Nanobody changes against an SRPBCC domain-containing protein

The target is an SRPBCC domain-containing protein from Planctomycetales.

Target sequence: MKYMLLIYGNENCWTEEERQACMLESMGVCQDLEAKGKFVAASPLHSVATATSLQIRGGQKLITDGPFAETTEQLGGYYIIDVDDLDEALEIAARLPPAKKGTVEIRPVFDVARVSEVSDCDIVSSRELKFSREEVFAAIADPERLARWWGPAGFTNTFHEFDFHPGGNWRFIMHGPDGKDYENHNVFESIVRPDLISLQHVCPPQFHMTMTLTALLNGGTRIHWRQRFADAQIRNAVAKFAGDANEQNFDRLTAELQRGADGSAD
Starting binder, a nanobody: EVQLVESGGGLVQAGGSLRLSCAASGSLSNFALSRWYRQAPGKQRELVASILDDGSTDYVDSVKGRFTISRDNAENTLYLQMNSLKPEDTAVYYCWDLEVKGYLREYWGQGTQVTVSS

Here is the predicted structure of the unmutated complex.
């Protein structure tokens, strides 16, 4: 289990020599943790005098010099560790020199996959894409582009309605490679650019869909699809085919993104 | 286009038996999940029994041990054997099938009346 150790201290209670000694001792703790496979990350921060704070309220940027909060102890660094439980995290925190003059706050790190609330009724698919969240989101938000890539291999689309806002209708026909037409009606629920699109598939069989875009360190995006069905038996029946179908759909999204990047889409 | 047609309903005395059939115009092997639902007057439609394509079954508690769902893929027919019938089993019974090959589509029958007199 991953924990973040937040290091708080009063910057005025440290000489530069004490601060340097603390940093060297802390590096020794990090080396010991790394040898045991329990180290994830750590870094000291510069003084709060170097901080900049940003707030956005009603579309207005408020930028101020200095830390967000004035406190007697300031955030001076962090650790991320991977340990068995809180008791082990407390033992490691107690070894850190800042624990003796300030405070170490220990917080479990969220596992985003666990927070997605995956249930027996859910099908989850994901893909890492070599495009920014803005580029991926634009391929979803543009009905002409979406109509080109939506659906498994061999499907084409005719859009009748695409009102891309919360409560908006998405009405279309999917034309299958089997020669069958599949009428579809979705209602958009949440749209948070460039991160989140959710919808209710209101025609039978009904399901709720969430698409989440997460930035990767390399500048790419992880797209995550969650489809929630009425019950686990329906989910299990669909799951036999949905994995391959969703991978085909991600292949088509990738090709659409590559088409845009090559300028072939104009 | 697949059509589902129920048959075998009717009037029966309490403690009696009926066998419902649901004939499909297409191949049942294309359906991953088949179900029987029922709707009594003034009530919401409720699940009665389910059968997956692997043959596994499930039932609502009120019919366990009395009802048996089965499939015959060679005859393209879904069955519900109903034994030890009670007046509270009186309802319109609907067959339902889920197609996942090609794309997601569900099919409903038009229903067959079952009436259990005391």
């Amino acid at each position: 289990m991953k924990y973040m150790l937040l290091i708080y201290g009063n910057e005025n209670c440290w000489t530069e020599e004490e601060r340097q000694a603390c940093m060297l001792e802390s590096m020794g703790v990090c080396q010991d943790l790394e040898a045991k496979g329990k180290f994830v990350a750590a870094s000291p921060l510069h003084s709060v005098a170097t901080a900049t704070s940003l707030q956005i309220r009603g579309g207005q940027k408020l930028i101020t010099d200095g830390p967000f909060a004035e406190t007697t102890e300031q955030l001076g660094g962090y650790y991320i560790i991977d340990v068995d439980d809180l008791d082990e995290a407390l033992e490691i925190a107690a070894r850190l020199p800042p624990a003796k003059k300030g405070t170490v706050e220990i917080r479990p790190v969220f596992d985003v996959a666990r927070v997605s609330e995956v249930s027996d009724c859910d099908i989850v698919s994901s893909r890492e894409l070599k495009f920014s969240r803005e580029e991926v989101f634009a391929a979803i938000a543009d009905p002409e582009r979406l109509a080109r890539w939506w659906g498994p291999a061999g499907f084409t689309n005719t859009f009748h309605e695409f009102d891309f806002h919360p409560g908006g209708n998405w009405r279309f026909i999917m034309h299958g490679p089997d020669g069958k037409d599949y009428e579809n009606h979705n209602v958009f629920e949440s749209i948070v650019r460039p991160d989140l699109i959710s919808l209710q598939h209101v025609c039978p069989p009904q399901f709720h869909m969430t698409m989440t875009l997460t930035a990767l360190l390399n500048g790419g995006t992880r797209i995550h699809w969650r489809q929630r069905f009425a019950d686990a038996q329906i989910r299990n029946a669909v799951a036999k085919f949905a994995g391959d179908a969703n991978e085909q759909n991600f292949d088509r999204l990738t090709a659409e993104l590559q088409r845009g990047a090559d300028g072939s889409a104009d | 286009e697949v059509q589902l047609v129920e048959s075998g309903g009717g009037l029966v005395q309490a403690g009696g038996s009926l066998r419902l059939s649901c004939a499909a115009s297409g191949s049942l092997s294309n359906f991953a999940l088949s179900r029987w639902y029922r709707q009594a007057p003034g009530k919401q439609r409720e699940l009665v029994a389910s059968i997956l394509d692997d043959g596994s079954t499930d039932y609502v508690d009120s019919v366990k041990g009395r009802f048996t769902i089965s499939r015959d893929n060679a005859e393209n027919t879904l069955y519900l054997q109903m034994n030890s019938l009670k007046p509270e089993d009186t309802a319109v019974y609907y067959c339902w099938d889920l197609e996942v090959k090609g794309y997601l589509r569900e099919y409903w029958g038009q229903g067959t009346q079952v009436t259990v007199s005391s």

All structures and binding outcomes here are computed, and nothing has been measured at the bench. Residues are numbered sequentially along each chain as shown.

Trial 1. Problem: The template is the best design so far, which here means the starting binder. The change is E to A at position 106, late in CDR3, where the binder's E106 rests against the target's loop residue P204. Is binding predicted to be better after E to A at position 106, or not?
Solution: Better, yes, by a plain predicted margin, so A106 joins the template. The new A106 touches the target's P204 and P205 and forms a backbone-to-backbone H-bond with P204. Nearby, the binder's L104 reaches the target's F229 and W108 reaches P204. A likely reason is that a small, uncharged side chain suits this proline surface better than a negative charge does.

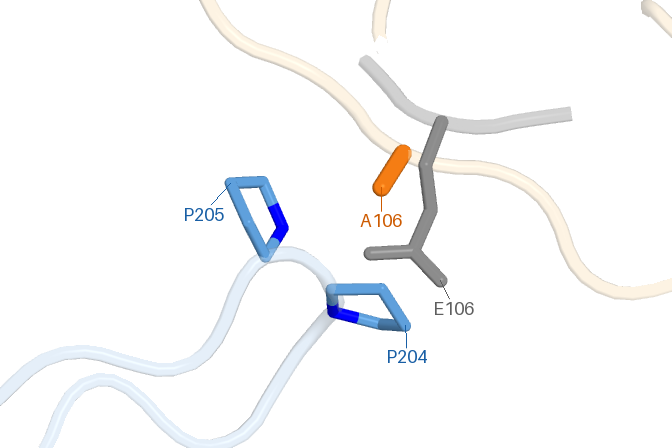
Close-up of E to A at position 106 beside the target's P204 and P205, with the old side chain in gray, the new one in orange and the target's residues in blue. Here and below, any dashes link polar atoms that lie close in one sampled model; a bond that most other predictions lack is treated as absent in the text.

Trial 2. Problem: The change is L to P at position 98 of the binder, in CDR3. In the template, L98 makes nonpolar contact with the target's P205. In a hypothetical where the template acquires P98, which direction would predicted binding move?
Solution: Downward, most likely, and by a large amount. The template keeps L98. The model no longer places the binder dependably, so there are no new contacts to read. Proline restricts the backbone, which may disturb the shape of the CDR3 loop.

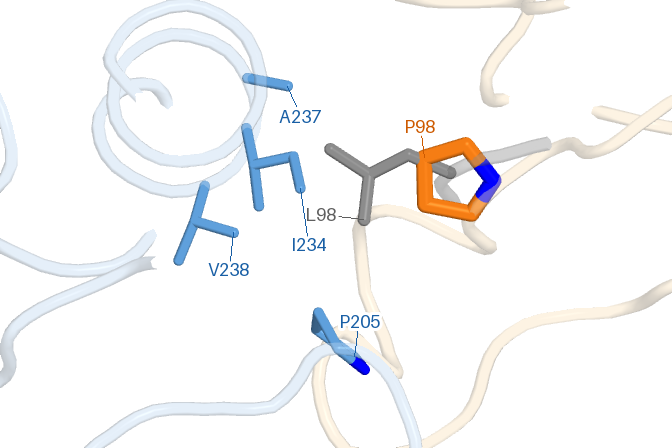
Close-up of L to P at position 98, with the target's P205, I234, A237 and V238.

Trial 3. Problem: Three changes come together: L to I at position 28 and A to K at position 32, both in CDR1, and G to A at position 102 in CDR3. The binder's L28 has no steady contact with the target, A32 only grazes the target's A237, and G102 lies lightly against F155, D178 and Y182. True or false: with these changes, the binder is predicted to bind the target less well than the template.
Solution: False; it is predicted to bind better, by a plain margin, and all three changes are carried forward. A102 now rests against the target's D178, while I28 and K32 contact the target no more than before. Elsewhere, the binder's L98 gains V238 and L104 exchanges F207 for F241, but D53 loses its salt bridge with the target's K240. The extra methyl group at position 102 may help, though the trial cannot separate the three changes.

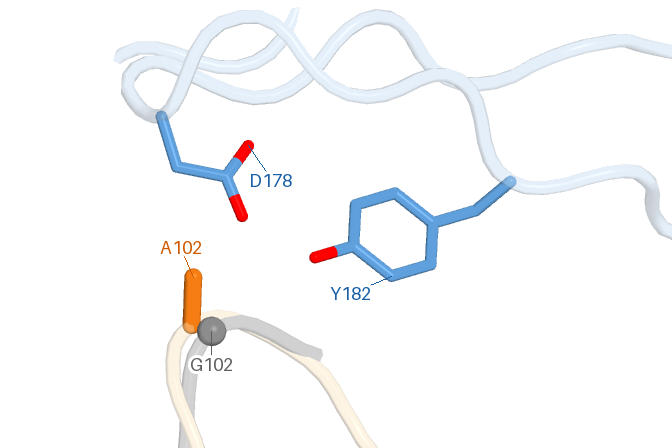
Close-up of G to A at position 102, with the target's D178 and Y182.

Trial 4. Problem: The change is L to P at position 104, in the binder's CDR3. L104 sits among nonpolar target residues: P205 in a loop, and V238 and F241 on a helix. True or false: L to P at position 104 is predicted to cost the binder some of its binding to the target.
Solution: False; binding is predicted to be retained, at about the same level. With no gain, the template keeps L104. P104 still touches the target's V238 and F241 but gives up P205. Proline is also nonpolar, which may be why the exchange is tolerated.

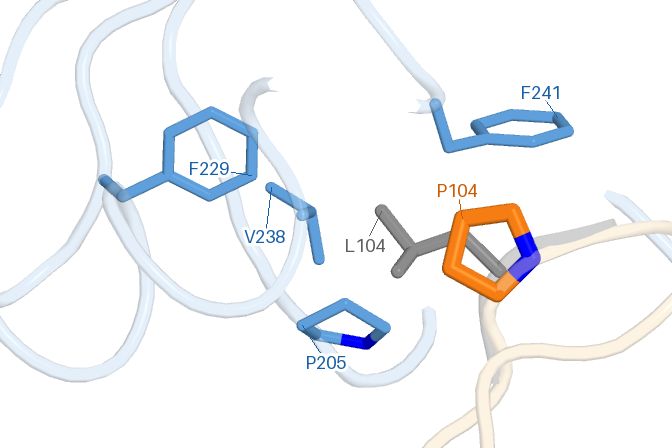
Close-up of L to P at position 104, with the target's P205, F229, V238 and F241.

Trial 5. Problem: Three changes come together: L to T at position 52 in CDR2, and K to G at position 101 and L to F at position 104 in CDR3. The binder's L52 only skims the target's Q233, K101 sits close to the like-charged K180, and L104 touches P205, V238 and F241. State how these substitutions are predicted to alter the interaction between the binder and the target.
Solution: The interaction is predicted to be enhanced, plainly, and all three changes enter the template. F104 keeps L104's three contacts and adds the target's F207 and F229. G101 lies lightly near F241, T52 has no steady contact, and the binder's Y103 loses an H-bond to N184. The larger aromatic ring at 104 and the removal of a like charge near K180 are both plausible causes, but neither is isolated.

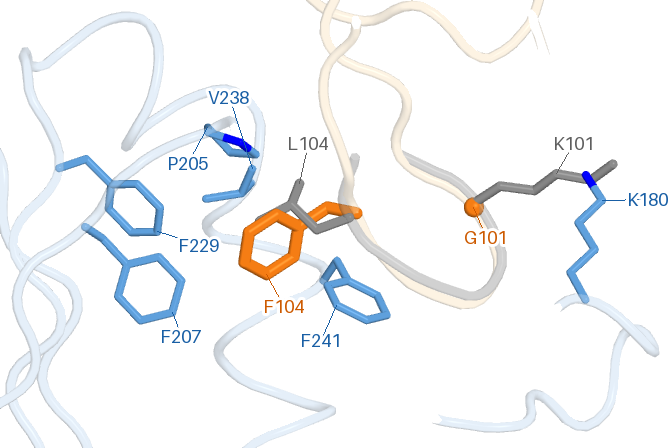
Close-up of L to F at position 104 and K to G at position 101, with the target's K180, P205, F207, F229, V238 and F241.

Trial 6. Problem: The change is S to T at position 29, in the binder's CDR1. S29 has no steady contact with the target. Is binding predicted to be better after S to T at position 29, or not?
Solution: Not better; it is predicted to be about unchanged, and the template keeps S29. T29 has no steady contact with the target either. Serine and threonine are both small and polar, so little difference is expected at a position away from the interface.

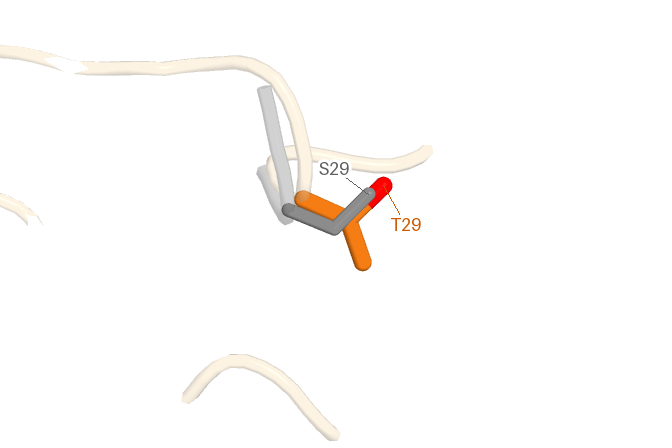
Close-up of S to T at position 29, where no target residue is close enough to be drawn.

Trial 7. Problem: The change is R to F at position 105, in the binder's CDR3. The side chain of R105 H-bonds to the backbone of the target's D181 and lies against Y182. In a hypothetical where the template acquires F105, which direction would predicted binding move?
Solution: Probably nowhere; it stays about flat, and R105 remains in the template. F105 gives up the H-bond but rests against the target's Y182 and E183, and the binder's Y103 gains an H-bond to N184. Aromatic contact may make up for the lost polar one.

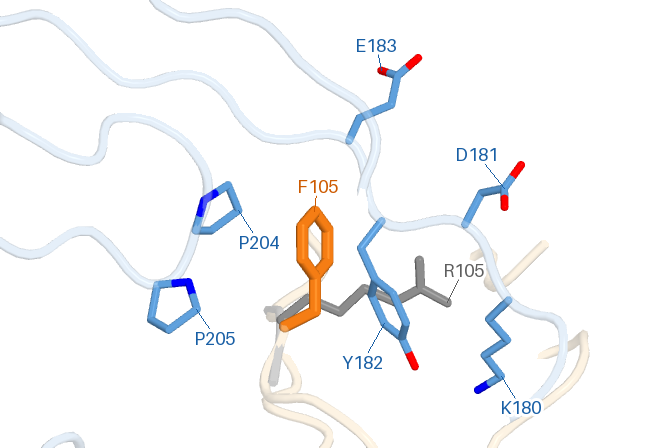
Close-up of R to F at position 105, with the target's K180, D181, Y182, E183, P204 and P205.

Trial 8. Problem: Three neighbouring CDR3 residues change together: F to L at position 104, R to L at position 105 and A to R at position 106. The binder's F104 touches the target's P205, F207, F229, V238 and F241. R105 H-bonds to the backbone of D181 and lies against Y182, and A106 contacts P204 and P205. True or false: with these changes, the binder is predicted to bind the target less well than the template.
Solution: True, it is predicted to bind far less well, and none of the changes is kept. L104 loses the target's F207 and F229, L105 keeps only Y182, and R106 keeps P204 without the backbone H-bond. The binder's W108 also leaves P204. The smaller side chain at 104 and the bulky charge at 106 could both contribute, but the trial does not divide the blame.

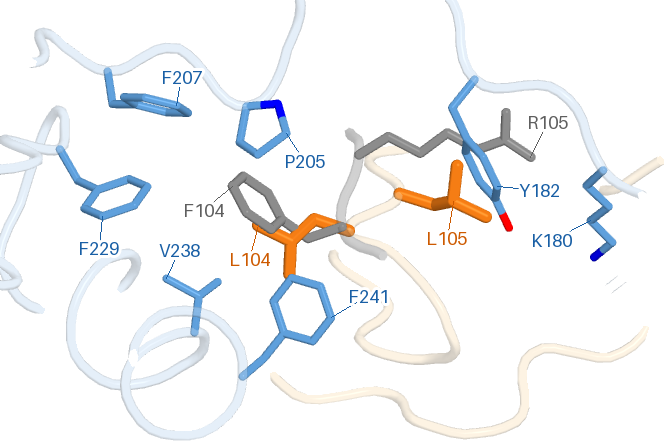
Close-up of F to L at position 104 and R to L at position 105, with the target's K180, Y182, P205, F207, F229, V238 and F241.

Trial 9. Problem: The change is R to Y at position 105, in the binder's CDR3. As before, R105 lies against the target's Y182 and its side chain H-bonds to the backbone of D181. True or false: R to Y at position 105 is predicted to cost the binder some of its binding to the target.
Solution: False; binding is predicted to be retained at about the same level, and the template still carries R105. The side chain of Y105 H-bonds to the backbone of the target's E183 and rests against Y182 and E183. Tyrosine offers both a ring and a polar group, which may replace what arginine supplied.

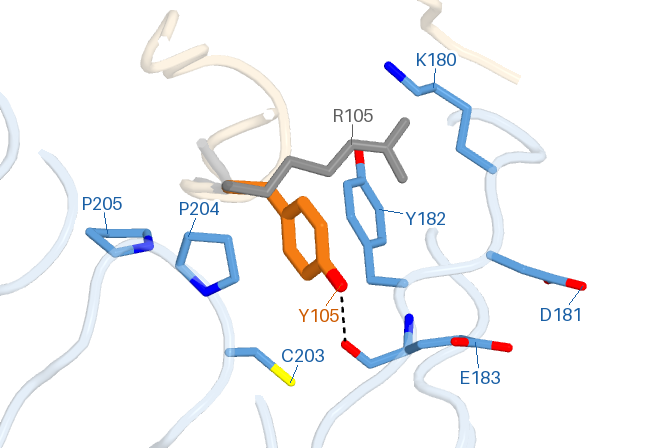
Close-up of R to Y at position 105, with the target's K180, D181, Y182, E183, C203, P204 and P205.

Trial 10. Problem: Three changes come together: K to A at position 32 in CDR1, and Y to F at position 103 and A to E at position 106 in CDR3. The binder's K32 only grazes the target's A237, Y103 lies among P152, F155, M174, Y182 and F241, and A106 meets P204 and P205. State how these substitutions are predicted to alter the interaction between the binder and the target.
Solution: The interaction is predicted to be greatly diminished, and the template is unaltered. F103 keeps all five of Y103's contacts, and A32 still only grazes A237. E106 touches both prolines but lacks the backbone H-bond, and the binder's L98, F104 and W108 each lose a contact. The returning negative charge at 106 is a reasonable suspect, since removing it alone was favored in trial 1, but the other two changes may matter too.

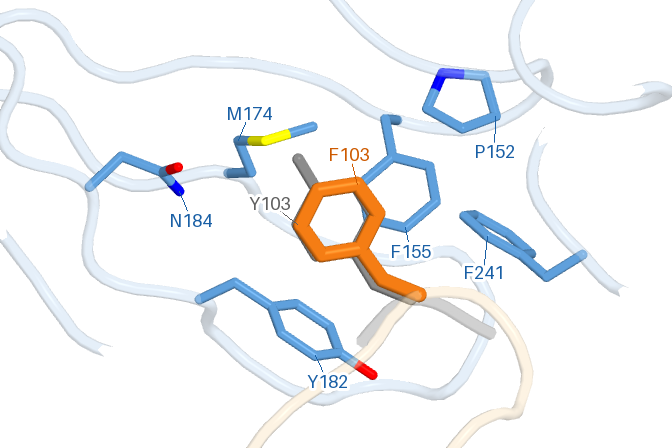
Close-up of Y to F at position 103, with the target's P152, F155, M174, Y182, N184 and F241.

Trial 11. Problem: Three changes come together: D to G at position 58 in CDR2, and G to T at position 101 and Y to W at position 103 in CDR3. The binder's D58 lies lightly near the target's Q233, G101 lightly near F241, and Y103 among P152, F155, M174, Y182 and F241. Is binding predicted to be better after these changes, or not?
Solution: Not better; it is predicted to be about unchanged, so the template stands. W103 keeps all five of Y103's contacts, T101 gains an H-bond to the target's Y182, and G58 has no steady contact. One large aromatic side chain replaces another at 103, which may explain why the pocket stays filled.

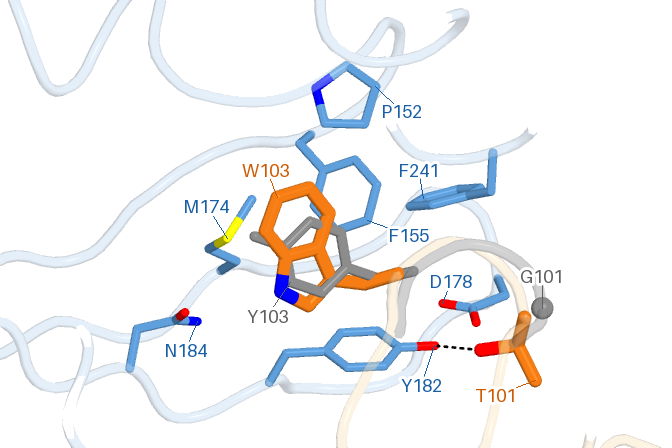
Close-up of Y to W at position 103 and G to T at position 101, with the target's P152, F155, M174, D178, Y182, N184 and F241.

Trial 12. Problem: Three changes come together: S to T at position 29 in CDR1, and T to I at position 52 and D to S at position 54 in CDR2. None of the three binder residues has a steady contact with the target. In a hypothetical where the template acquires all three, which direction would predicted binding move?
Solution: Probably nowhere; it stays about flat, and none is adopted. I52 now rests against the target's Q233, while T29 and S54 remain without steady contact. A nonpolar side chain meeting a polar glutamine may add little.

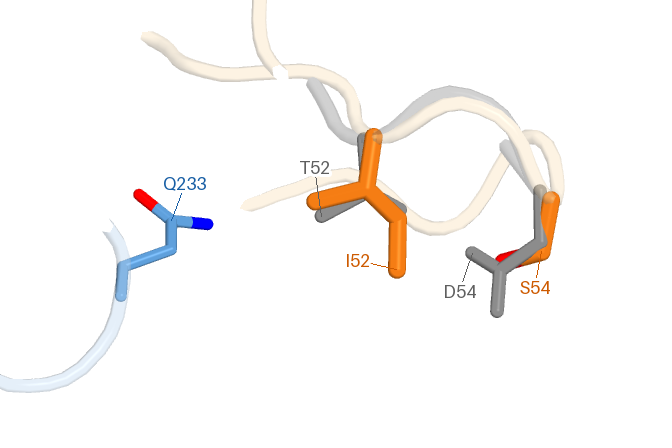
Close-up of T to I at position 52 and D to S at position 54, with the target's Q233.

Trial 13. Problem: The change is A to V at position 102, in the binder's CDR3. A102 rests against the target's loop residue D178. True or false: with V102, the binder is predicted to bind the target less well than the template.
Solution: False; it is predicted to bind about as well, and the template retains A102. V102 touches the target's F155 and P177 as well as D178. The contacts do not explain why this wider reach brings no predicted gain.

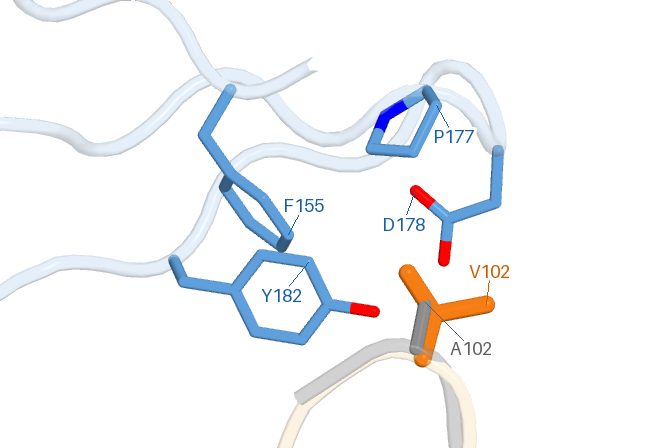
Close-up of A to V at position 102, with the target's F155, P177, D178 and Y182.

Trial 14. Problem: Three changes come together: R to F at position 35 in CDR1, D to Y at position 58 in CDR2 and W to D at position 96 in CDR3. The binder's R35 forms a salt bridge with the target's D231, H-bonds to Q233 and touches I234. W96 also touches I234, and D58 lies lightly near Q233. True or false: these changes are predicted to cost the binder some of its binding to the target.
Solution: True, binding is predicted to be lost, and heavily; the template is kept. The model gives no reliable placement, so the new contacts are unknown. Phenylalanine cannot form R35's salt bridge, and aspartate puts a charge where W96 met a nonpolar residue. Either could matter, but the changes are not separated.

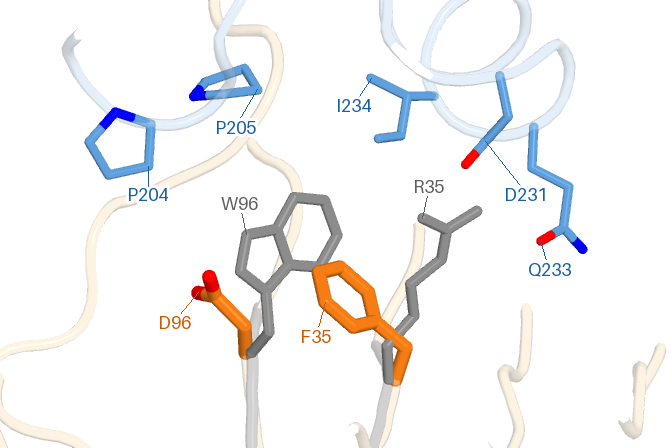
Close-up of R to F at position 35 and W to D at position 96, laid onto the earlier design's pose, with the target's P204, P205, D231, Q233 and I234.

Trial 15. Problem: Three changes come together: L to Y at position 33 and R to Y at position 35 in CDR1, and A to F at position 106 in CDR3. The binder's L33 touches the target's Q233 and I234, R35 pairs with D231 and also meets Q233 and I234, and A106 sits at P204 and P205. State how these substitutions are predicted to alter the interaction between the binder and the target.
Solution: The interaction is predicted to be greatly diminished, and the template does not change. Again the model offers no trustworthy pose to read. Tyrosine lacks the positive charge that R35 presents to D231, which may contribute, but the bulkier side chains at 33 and 106 could be equally responsible.

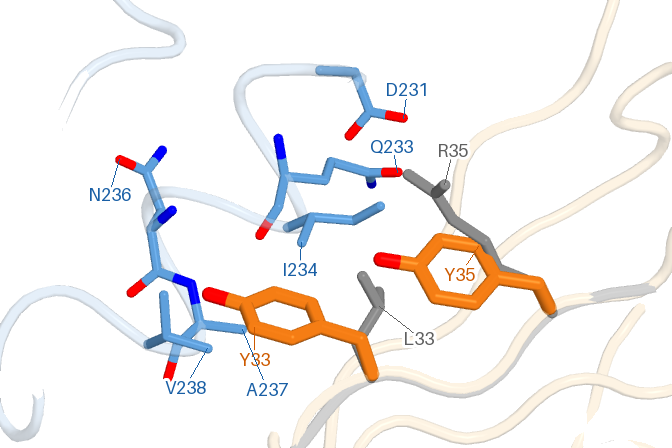
Close-up of L to Y at position 33 and R to Y at position 35, laid onto the earlier design's pose, with the target's D231, Q233, I234, N236, A237 and V238.

Trial 16. Problem: The change is G to Q at position 101, in the binder's CDR3. G101 makes only slight contact with the target's F241. Is binding predicted to be better after G to Q at position 101, or not?
Solution: Not better; it is predicted to be about unchanged, and G101 stays in the template. Q101 makes slight contact with the target's K180 and F241. Glutamine is uncharged, so it should not repel K180, but it seems to gain no firm hold either.

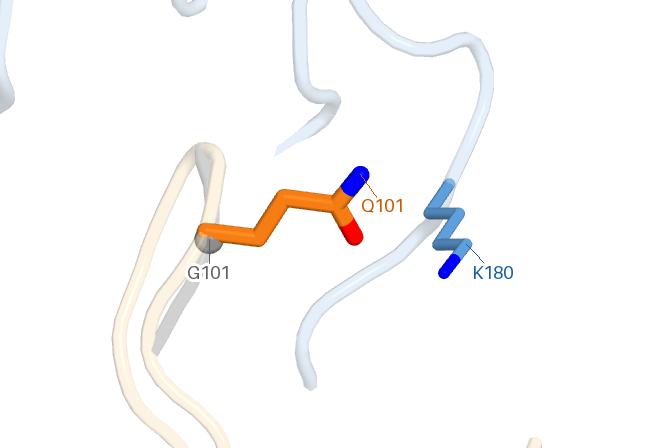
Close-up of G to Q at position 101, with the target's K180.

Trial 17. Problem: Three changes come together: S to L at position 50 in CDR2, and E to D at position 99 and Y to K at position 103 in CDR3. The binder's S50 H-bonds to the target's Q233, E99 lies lightly near K180, and Y103 fills the space among P152, F155, M174, Y182 and F241. In a hypothetical where the template acquires all three, which direction would predicted binding move?
Solution: Downward, most likely, by a plain amount, and the template is retained. K103 H-bonds to the target's N184 but loses P152 and F241. L50 touches Q233 without the H-bond, D99 has no steady contact, and the binder's R35 loses its H-bond to Q233. Replacing an aromatic ring with a charged chain in a largely nonpolar pocket is a likely factor, though not an isolated one.

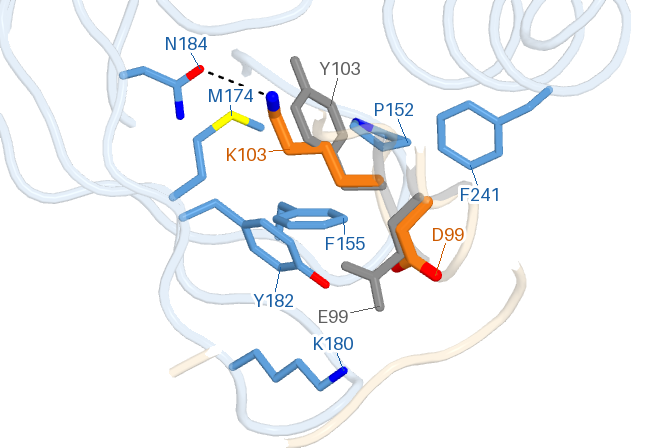
Close-up of Y to K at position 103 and E to D at position 99, with the target's P152, F155, M174, K180, Y182, N184 and F241.

The overall best is the template as it has stood since trial 5. It carries I28, K32, T52, G101, A102, F104 and A106, and is predicted to bind far better than the starting binder.

Final binder: EVQLVESGGGLVQAGGSLRLSCAASGSISNFKLSRWYRQAPGKQRELVASITDDGSTDYVDSVKGRFTISRDNAENTLYLQMNSLKPEDTAVYYCWDLEVGAYFRAYWGQGTQVTVSS

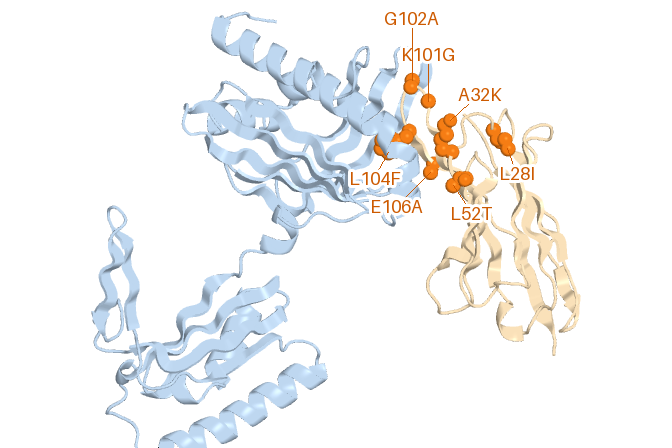
The whole final complex, with the target in pale blue, the binder in pale orange and the side chains that differ from the start as orange spheres.

What this target wants from a binder, as far as the predictions favor anything, is a mostly nonpolar CDR3 supported by a few polar contacts. Position 104 faces the target's P205, F207, F229, V238 and F241, and a large aromatic side chain is favored there, although F104 was never tested alone. Position 103 calls for a large aromatic too: W is tolerated in a group, while the group containing K fares worse. Position 106 favors a small, uncharged residue against P204 and P205. The change from E to A shows this directly, and the groups that bring in E, R or F all fare far worse.

Position 98 favors L over P. Position 105 is forgiving, since R, F and Y are predicted to be about equal beside the target's Y182. Positions 101 and 102 should stay modest and uncharged, as larger uncharged side chains there add nothing. R35, facing the target's D231, is best left alone together with its neighbours L33 and W96, because both groups that disturb this patch lose the pose, though no single change is proven to blame. S50 is a cautious keep for its H-bond to Q233. Positions 29, 52 and 54 offer little to gain. Above all, the predictions advise against charge beside the prolines and against breaking up the nonpolar contacts of CDR3.